Scientist: What surface does this nanobody cover on its target, a resolvase-like protein from Nocardia? Here are the starting sequences.

Target: MSDAIVLEGIAIGYLRTDVSGDSFDLHKAAIEHLAKRWGYDVKEIVLADEHTPEPIEYLKAIARVSKADAVFTLSARHFDGCTVPADLIAVCDVVTVADKQTFARQIPSPFEFRSVTPPNKETK

Nanobody: QVQLQESGGGLVQAGGSLRLSCAASGSFLIVISMGWYRQAPGKQRELLASISYSGTTKYADSVKDRFTISRDNAKNTVYLQINSLKPEDTAVYYCNSWTIEESLTLEQYWGQGTQVTVSS

Here is the predicted structure of the unmutated complex.
């Protein structure tokens, strides 16, 4: 109700099916629910398992082509080492739905003030 | 649809070197992982090395001090430099890719293989 001026964000879901197990449908629904409530359009839910090679490279590629502002997953348990990957946070926000925690990227996101001054490149 | 084309195999003397190449072509968004396997007669196919789009490499313990994988993302080509070759390296070498299709699915592809024969 109170977020009328917030631009709709683009989100990608991410789940390890081997981590979710029998709770997969509940986890997917939880991602979709929180993302919608926070003003995101979920374009794709990326699925991986223990046999998927390079799941973070896959996830980053889908996020890039979808122009995602954030990746939503249930918890950090869906990442190796139970830690949100630094190289993923470098390209988008990551939201862990179980904790309702946002790991903000170092570059502007729809939830943060945009940088006015470019951080790179002086004139040649 | 992706096609993988290997090249660079052949006959080489023990102690020698070869550079294998594999180029991915066709219709796709991105090749996120490429790798090399080999299969000697009567043996199971074994992973030798793989490399991600970002350049992260993995090697089988048996080859990690003699083989080097690299890739050129602009050409969608992976290379395997194989040094200090031994007769037991004789095998068919296969290129492999994991590729994101335009439909956004992740698919696996294999090349036809290239023969490496190491003579003593």
């Amino acid at each position: 109700m109170s977020d009328a001026i917030v631009l709709e964000g683009i989100a990608i879901g991410y789940l390890r099916t081997d981590v979710s197990g029998d709770s997969f449908d509940l986890h997917k629904a939880a991602i979709e629910h929180l993302a919608k409530r926070w003003g995101y359009d979920v374009k794709e839910i990326v699925l991986a398992d223990e046999h998927t090679p390079e799941p973070i490279e896959y996830l980053k590629a889908i996020a890039r082509v979808s122009k995602a502002d954030a990746v939503f997953t249930l918890s950090a348990r869906h990442f190796d080492g139970c830690t949100v990957p630094a190289d993923l946070i470098a390209v988008c926000d990551v939201v862990t739905v179980a904790d309702k925690q946002t790991f903000a990227r170092q570059i502007p996101s729809p939830f943060e003030f945009r940088s006015v001054t470019p951080p790179n490149k002086e004139t040649k | 649809q992706v096609q993988l084309q290997e090249s660079g195999g052949g006959l080489v003397q023990a102690g020698g070197s070869l550079r294998l190449s594999c180029a991915a072509s066709g219709s796709f968004l991105i090749v996120i992982s490429m790798g090399w396997y080999r299969q000697a007669p009567g043996k199971q196919r074994e992973l030798l090395a793989s490399i991600s789009y970002s350049g992260t490499t993995k090697y089988a313990d048996s080859v990690k001090d003699r083989f080097t994988i690299s890739r050129d993302n602009a050409k969608n080509t992976v290379y395997l430099q194989i040094n200090s070759l031994k007769p037991e390296d004789t095998a068919v070498y296969y290129c492999n890719s994991w590729t994101i299709e335009e439909s956004l699915t992740l698919e696996q592809y294999w090349g036809q293989g290239t023969q490496v024969t190491v003579s003593s």

Colleague: It covers a helical face and neighbouring loops, where hydrophobic and charged side chains mix. Every structure and binding effect we discuss is computed, not measured. Numbering runs sequentially along each chain, with no antibody scheme.

Scientist: The baseline is the best design so far, initially the starting one. What does Leu104 to Val do, in the binder's CDR3?

Colleague: It ranks far lower. Leu104 rests against the target's Glu44 and Ile62, and its backbone hydrogen-bonds to the target's Tyr58. With valine, no reliable complex emerges. A shorter side chain, branched near the backbone, may fit poorly.

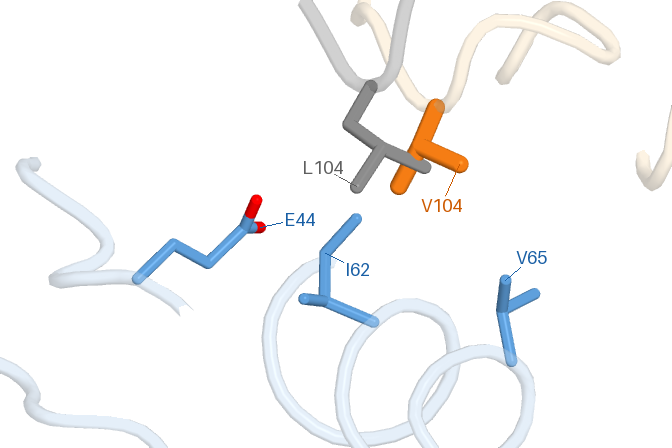
Leu104 to Val near the target's Glu44, Ile62 and Val65, with the old side chain gray, the new one orange and target residues blue. In every panel, a dashed line is a polar contact in that particular model; a bond that most other predictions lack is treated as absent in the text.

Scientist: And Leu104 to Ile?

Colleague: That is predicted to bind more weakly, though the drop is smaller. The binder's placement is again uncertain. Isoleucine matches leucine's size but branches early like valine, which suggests shape matters here.

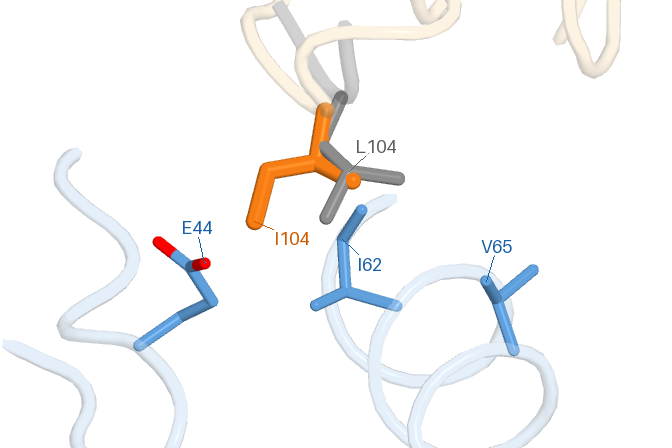
Leu104 to Ile beside the target's Glu44, Ile62 and Val65.

Scientist: What about Ser52 to Asn in CDR2, together with Leu104 to Arg?

Colleague: The pair ranks higher and becomes the baseline. Ser52 simply touches the target's Glu54, whereas Asn52 hydrogen-bonds to it and reaches Glu57. Arg104 keeps the Ile62 contact and the backbone bond to Tyr58, while forming a salt bridge with Glu44 and a hydrogen bond to the target's Ser66. Its greasy stem and charged tip seem suited to this mixed patch, but either mutation could supply the gain.

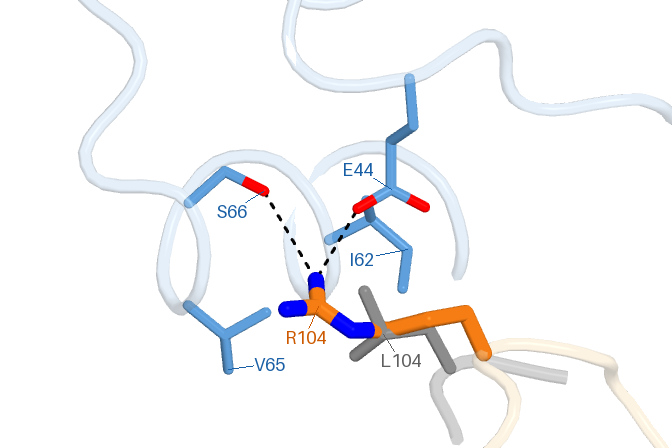
Leu104 to Arg with the target's Glu44, Ile62, Val65 and Ser66.

Scientist: How does Glu107 to Leu, in CDR3, compare?

Colleague: The ranking is essentially unchanged, so Glu107 stays. Neither side chain makes a lasting contact with the target.

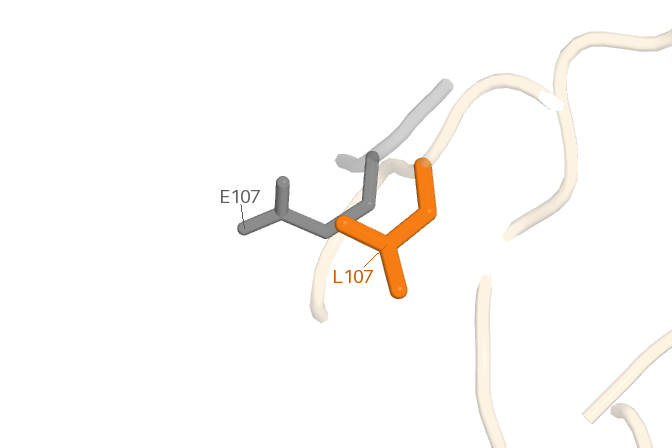
Glu107 to Leu, with no target residue close enough to draw.

Scientist: Suppose the binder takes Tyr53 to His in CDR2 and Leu106 to Thr in CDR3.

Colleague: Predicted binding is much weaker. In the baseline, Tyr53 leans on the target's Arg64, and Leu106 covers its Pro53 and Tyr58. The variant has no dependable pose. Small, polar threonine may cover those rings poorly, although histidine could also contribute.

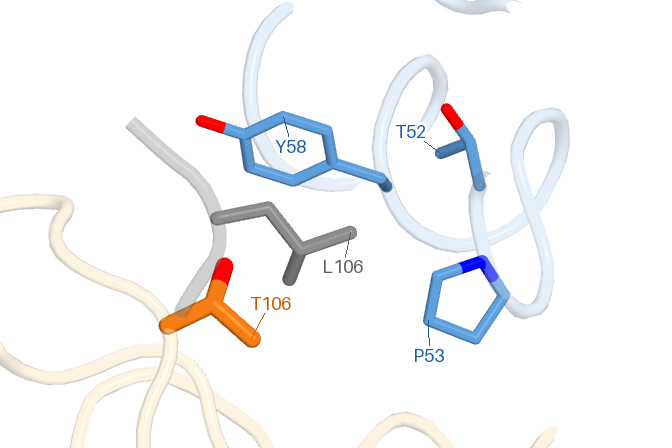
Leu106 to Thr near the target's Thr52, Pro53 and Tyr58.

Scientist: What happens with Ser54 to Glu, in CDR2?

Colleague: It ranks lower. The serine hydrogen-bonds to the target's Glu57. Glutamate forms salt bridges with the target's Lys60 and Arg64, and the binder's Ile32 and Asn52 gain contacts with Glu57. But the new negative charge also sits close to Glu57. That repulsion and the lost serine bond probably outweigh the gains.

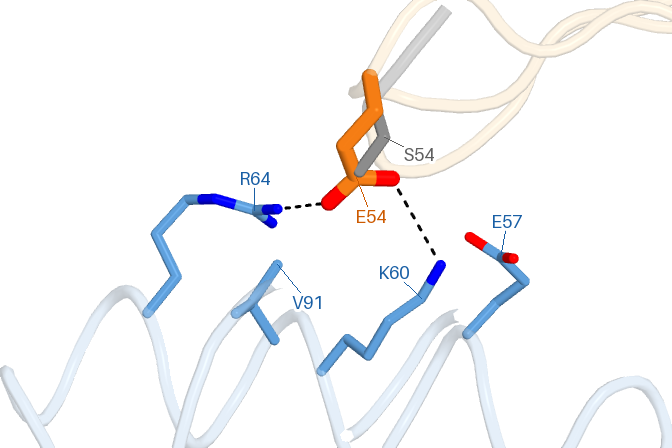
Ser54 to Glu near the target's Glu57, Lys60, Arg64 and Val91, with the old binder laid onto the new pose.

Scientist: And Ile32 to Pro in CDR1, with Ile100 to Leu in CDR3?

Colleague: Together they rank far lower. Both isoleucines lie against the target's Tyr58, and Ile100 also meets Ile62. Afterwards the binder cannot be placed with confidence. Proline might distort CDR1, or leucine might fit differently; this trial cannot separate them.

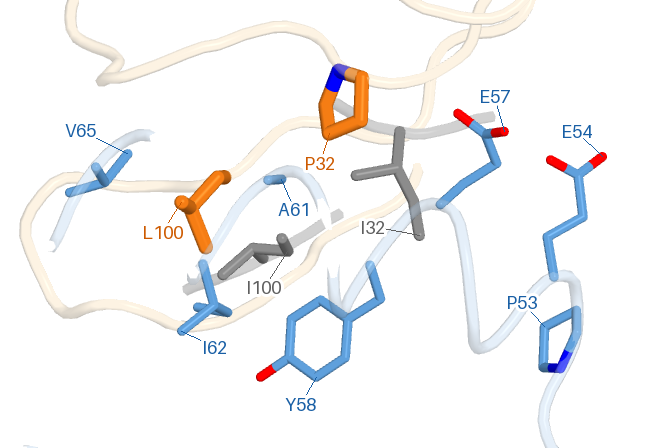
Ile32 to Pro and Ile100 to Leu around the target's Pro53, Glu54, Glu57, Tyr58, Ala61, Ile62 and Val65.

Scientist: What if Tyr53 to Phe accompanies Leu106 to Thr?

Colleague: This variant is predicted to bind far more weakly. Its pose is too uncertain to show what replaces the contacts with the target's Arg64, Pro53 and Tyr58. Phenylalanine removes only a hydroxyl, so suspicion falls on the threonine shared with the histidine trial, though it is never tested alone.

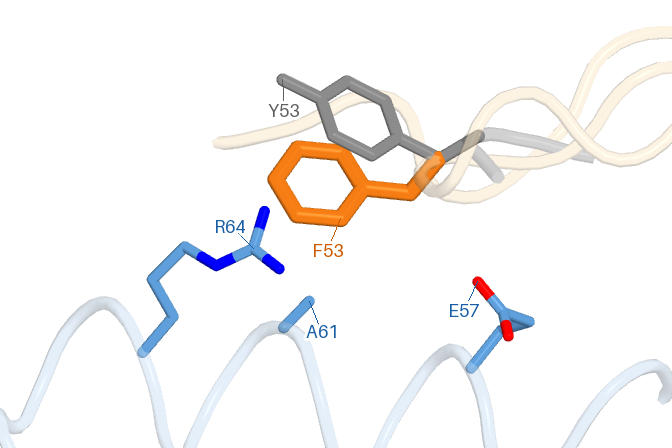
Tyr53 to Phe near the target's Glu57, Ala61 and Arg64.

Scientist: How about Tyr53 to Arg with Ser54 to Asn?

Colleague: Much lower in the ranking. The binder gives up its Arg64 contact and the serine's hydrogen bond to Glu57. Both new residues only graze Glu57, and Asn52 stops resting against it. Arginine might seem a natural partner for that glutamate, but the target's positive Lys60 and Arg64 are nearby and may discourage it.

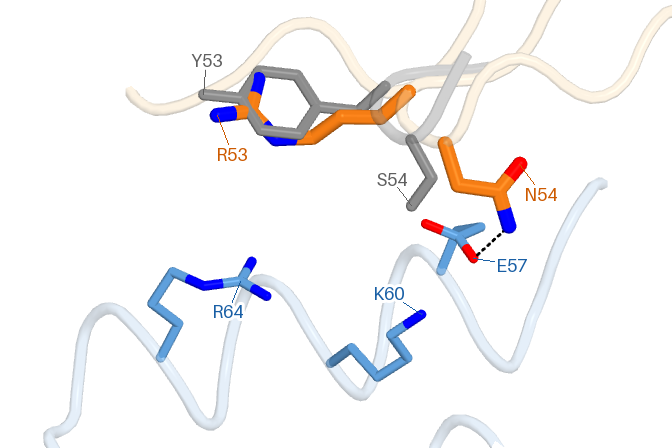
Tyr53 to Arg and Ser54 to Asn with the target's Glu57, Lys60 and Arg64.

Scientist: And Asn52 to Tyr with Tyr53 to Trp?

Colleague: Weaker binding is predicted. Tyr52 touches the target's Glu54 and Glu57, while Trp53 spreads over its Ala61 and Arg64. However, Asn52's hydrogen bond to Glu54 disappears, as does Ser54's to Glu57. Extra aromatic surface seems a poor exchange for bonds to these acids.

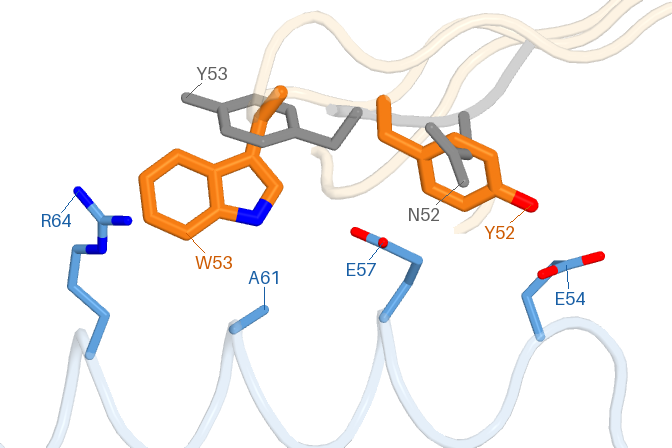
Asn52 to Tyr and Tyr53 to Trp beside the target's Glu54, Glu57, Ala61 and Arg64.

Scientist: What comes of Ile32 to Phe plus Arg104 to Trp?

Colleague: They rank far below the baseline. No trustworthy pose remains to compare with Ile32's contact on the target's Tyr58 or Arg104's polar network. Tryptophan cannot make the salt bridge to Glu44, and either ring could crowd the interface.

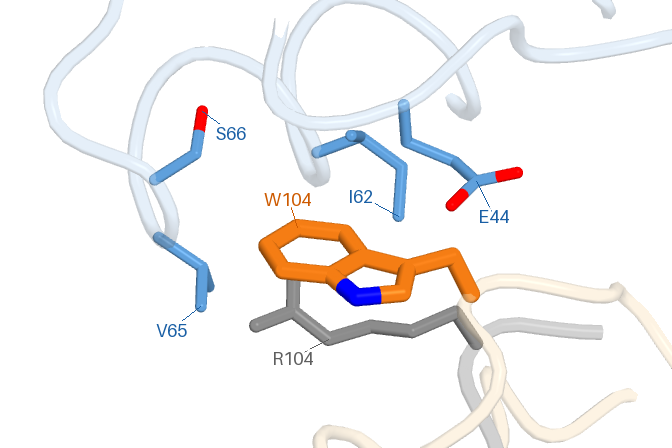
Arg104 to Trp near the target's Glu44, Ile62, Val65 and Ser66.

Scientist: What does Tyr53 to Ser do alone?

Colleague: It is predicted to bind more tightly and is carried into the baseline. The ring's contact with the target's Arg64 gives way to a hydrogen bond with Glu57. A small hydroxyl donor apparently serves better here than an aromatic ring.

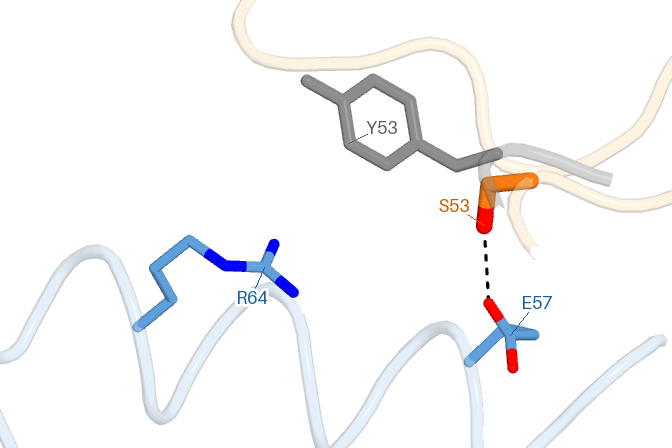
Tyr53 to Ser with the target's Glu57 and Arg64.

Scientist: And Ile32 to Glu?

Colleague: The design ranks far lower. Ile32 offers a hydrophobic surface to the target's Tyr58, and with glutamate the docking becomes uncertain. A likely cost is putting negative charge against that ring, near the target's Glu54 and Glu57.

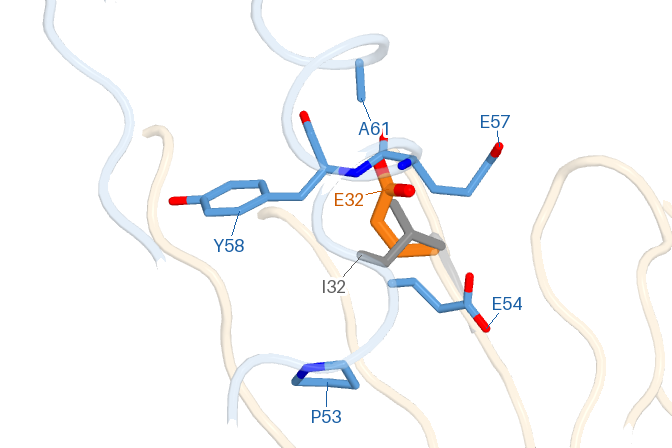
Ile32 to Glu, laid onto the earlier design's pose, near the target's Pro53, Glu54, Glu57, Tyr58 and Ala61.

Scientist: What about Val31 to Ile in CDR1, with Gln108 to Glu in CDR3?

Colleague: This ranks higher, and both mutations join the baseline. Neither position touches the target consistently, before or after, so the contacts do not explain the gain.

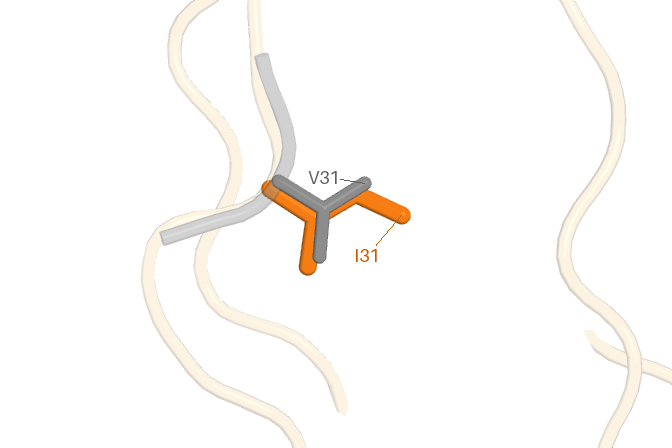
Val31 to Ile, with no target residue near enough to draw.

Scientist: And Ser53 to Arg with Ile100 to Leu?

Colleague: Far weaker binding is predicted, so the baseline stands. Arg53 loses the serine's bond to the target's Glu57 and brings positive charge close to Arg64. The binder's Ser54 also loses its backbone bond to Glu57. Leu100 keeps the target's Tyr58 and Ile62 and adds Ala61 and Val65. That points toward arginine as the problem, without clearing leucine.

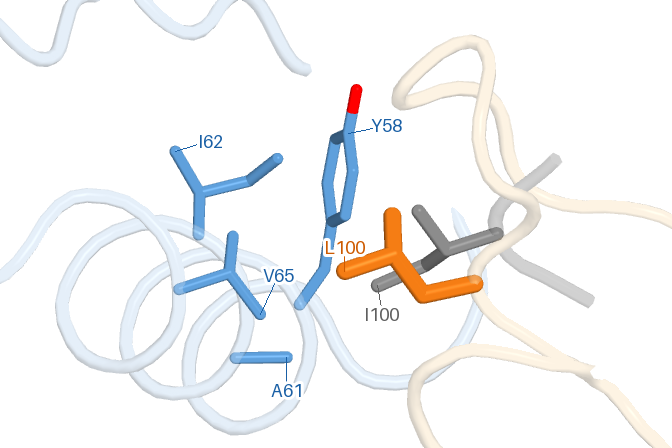
Ile100 to Leu among the target's Tyr58, Ala61, Ile62 and Val65.

Scientist: Which design comes out best overall?

Colleague: The one combining Val31 to Ile, Ser52 to Asn, Tyr53 to Ser, Leu104 to Arg and Gln108 to Glu. It ranks far higher than the start, with a confidently predicted interface.

Final nanobody: QVQLQESGGGLVQAGGSLRLSCAASGSFLIIISMGWYRQAPGKQRELLASINSSGTTKYADSVKDRFTISRDNAKNTVYLQINSLKPEDTAVYYCNSWTIEESRTLEEYWGQGTQVTVSS

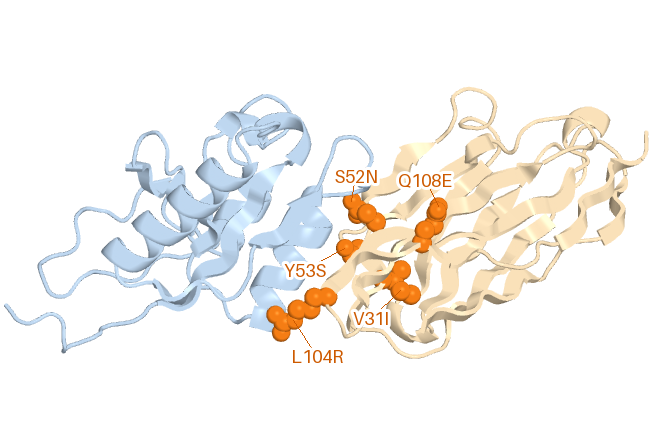
The whole final complex, with the target pale blue, the binder pale orange and side chains that differ from the start as orange spheres.

Scientist: So what does this target want from a binder?

Colleague: The predictions favor a hydrophobic core with polar partners around it. The binder's Ile32, Trp98, Ile100 and Leu106 cover the target's Pro53, Tyr58 and Ile62, while Ile30 meets Ala61. In CDR2, small neutral donors are preferred: Asn52, Ser53 and Ser54 bond to the target's Glu54, Glu57 and Lys60, and the binder's Lys58 adds a salt bridge to Glu54. At binder position 104, the best design uses a long, positive side chain that lies along Ile62 and reaches Glu44 and Ser66.

The predictions disfavor valine or isoleucine at binder position 104 and glutamate at 32 or 54. With less certainty, since these mutations come in pairs, they also argue against arginine at 53, threonine at 106, proline at 32 and bulky rings at 32, 52 or 104.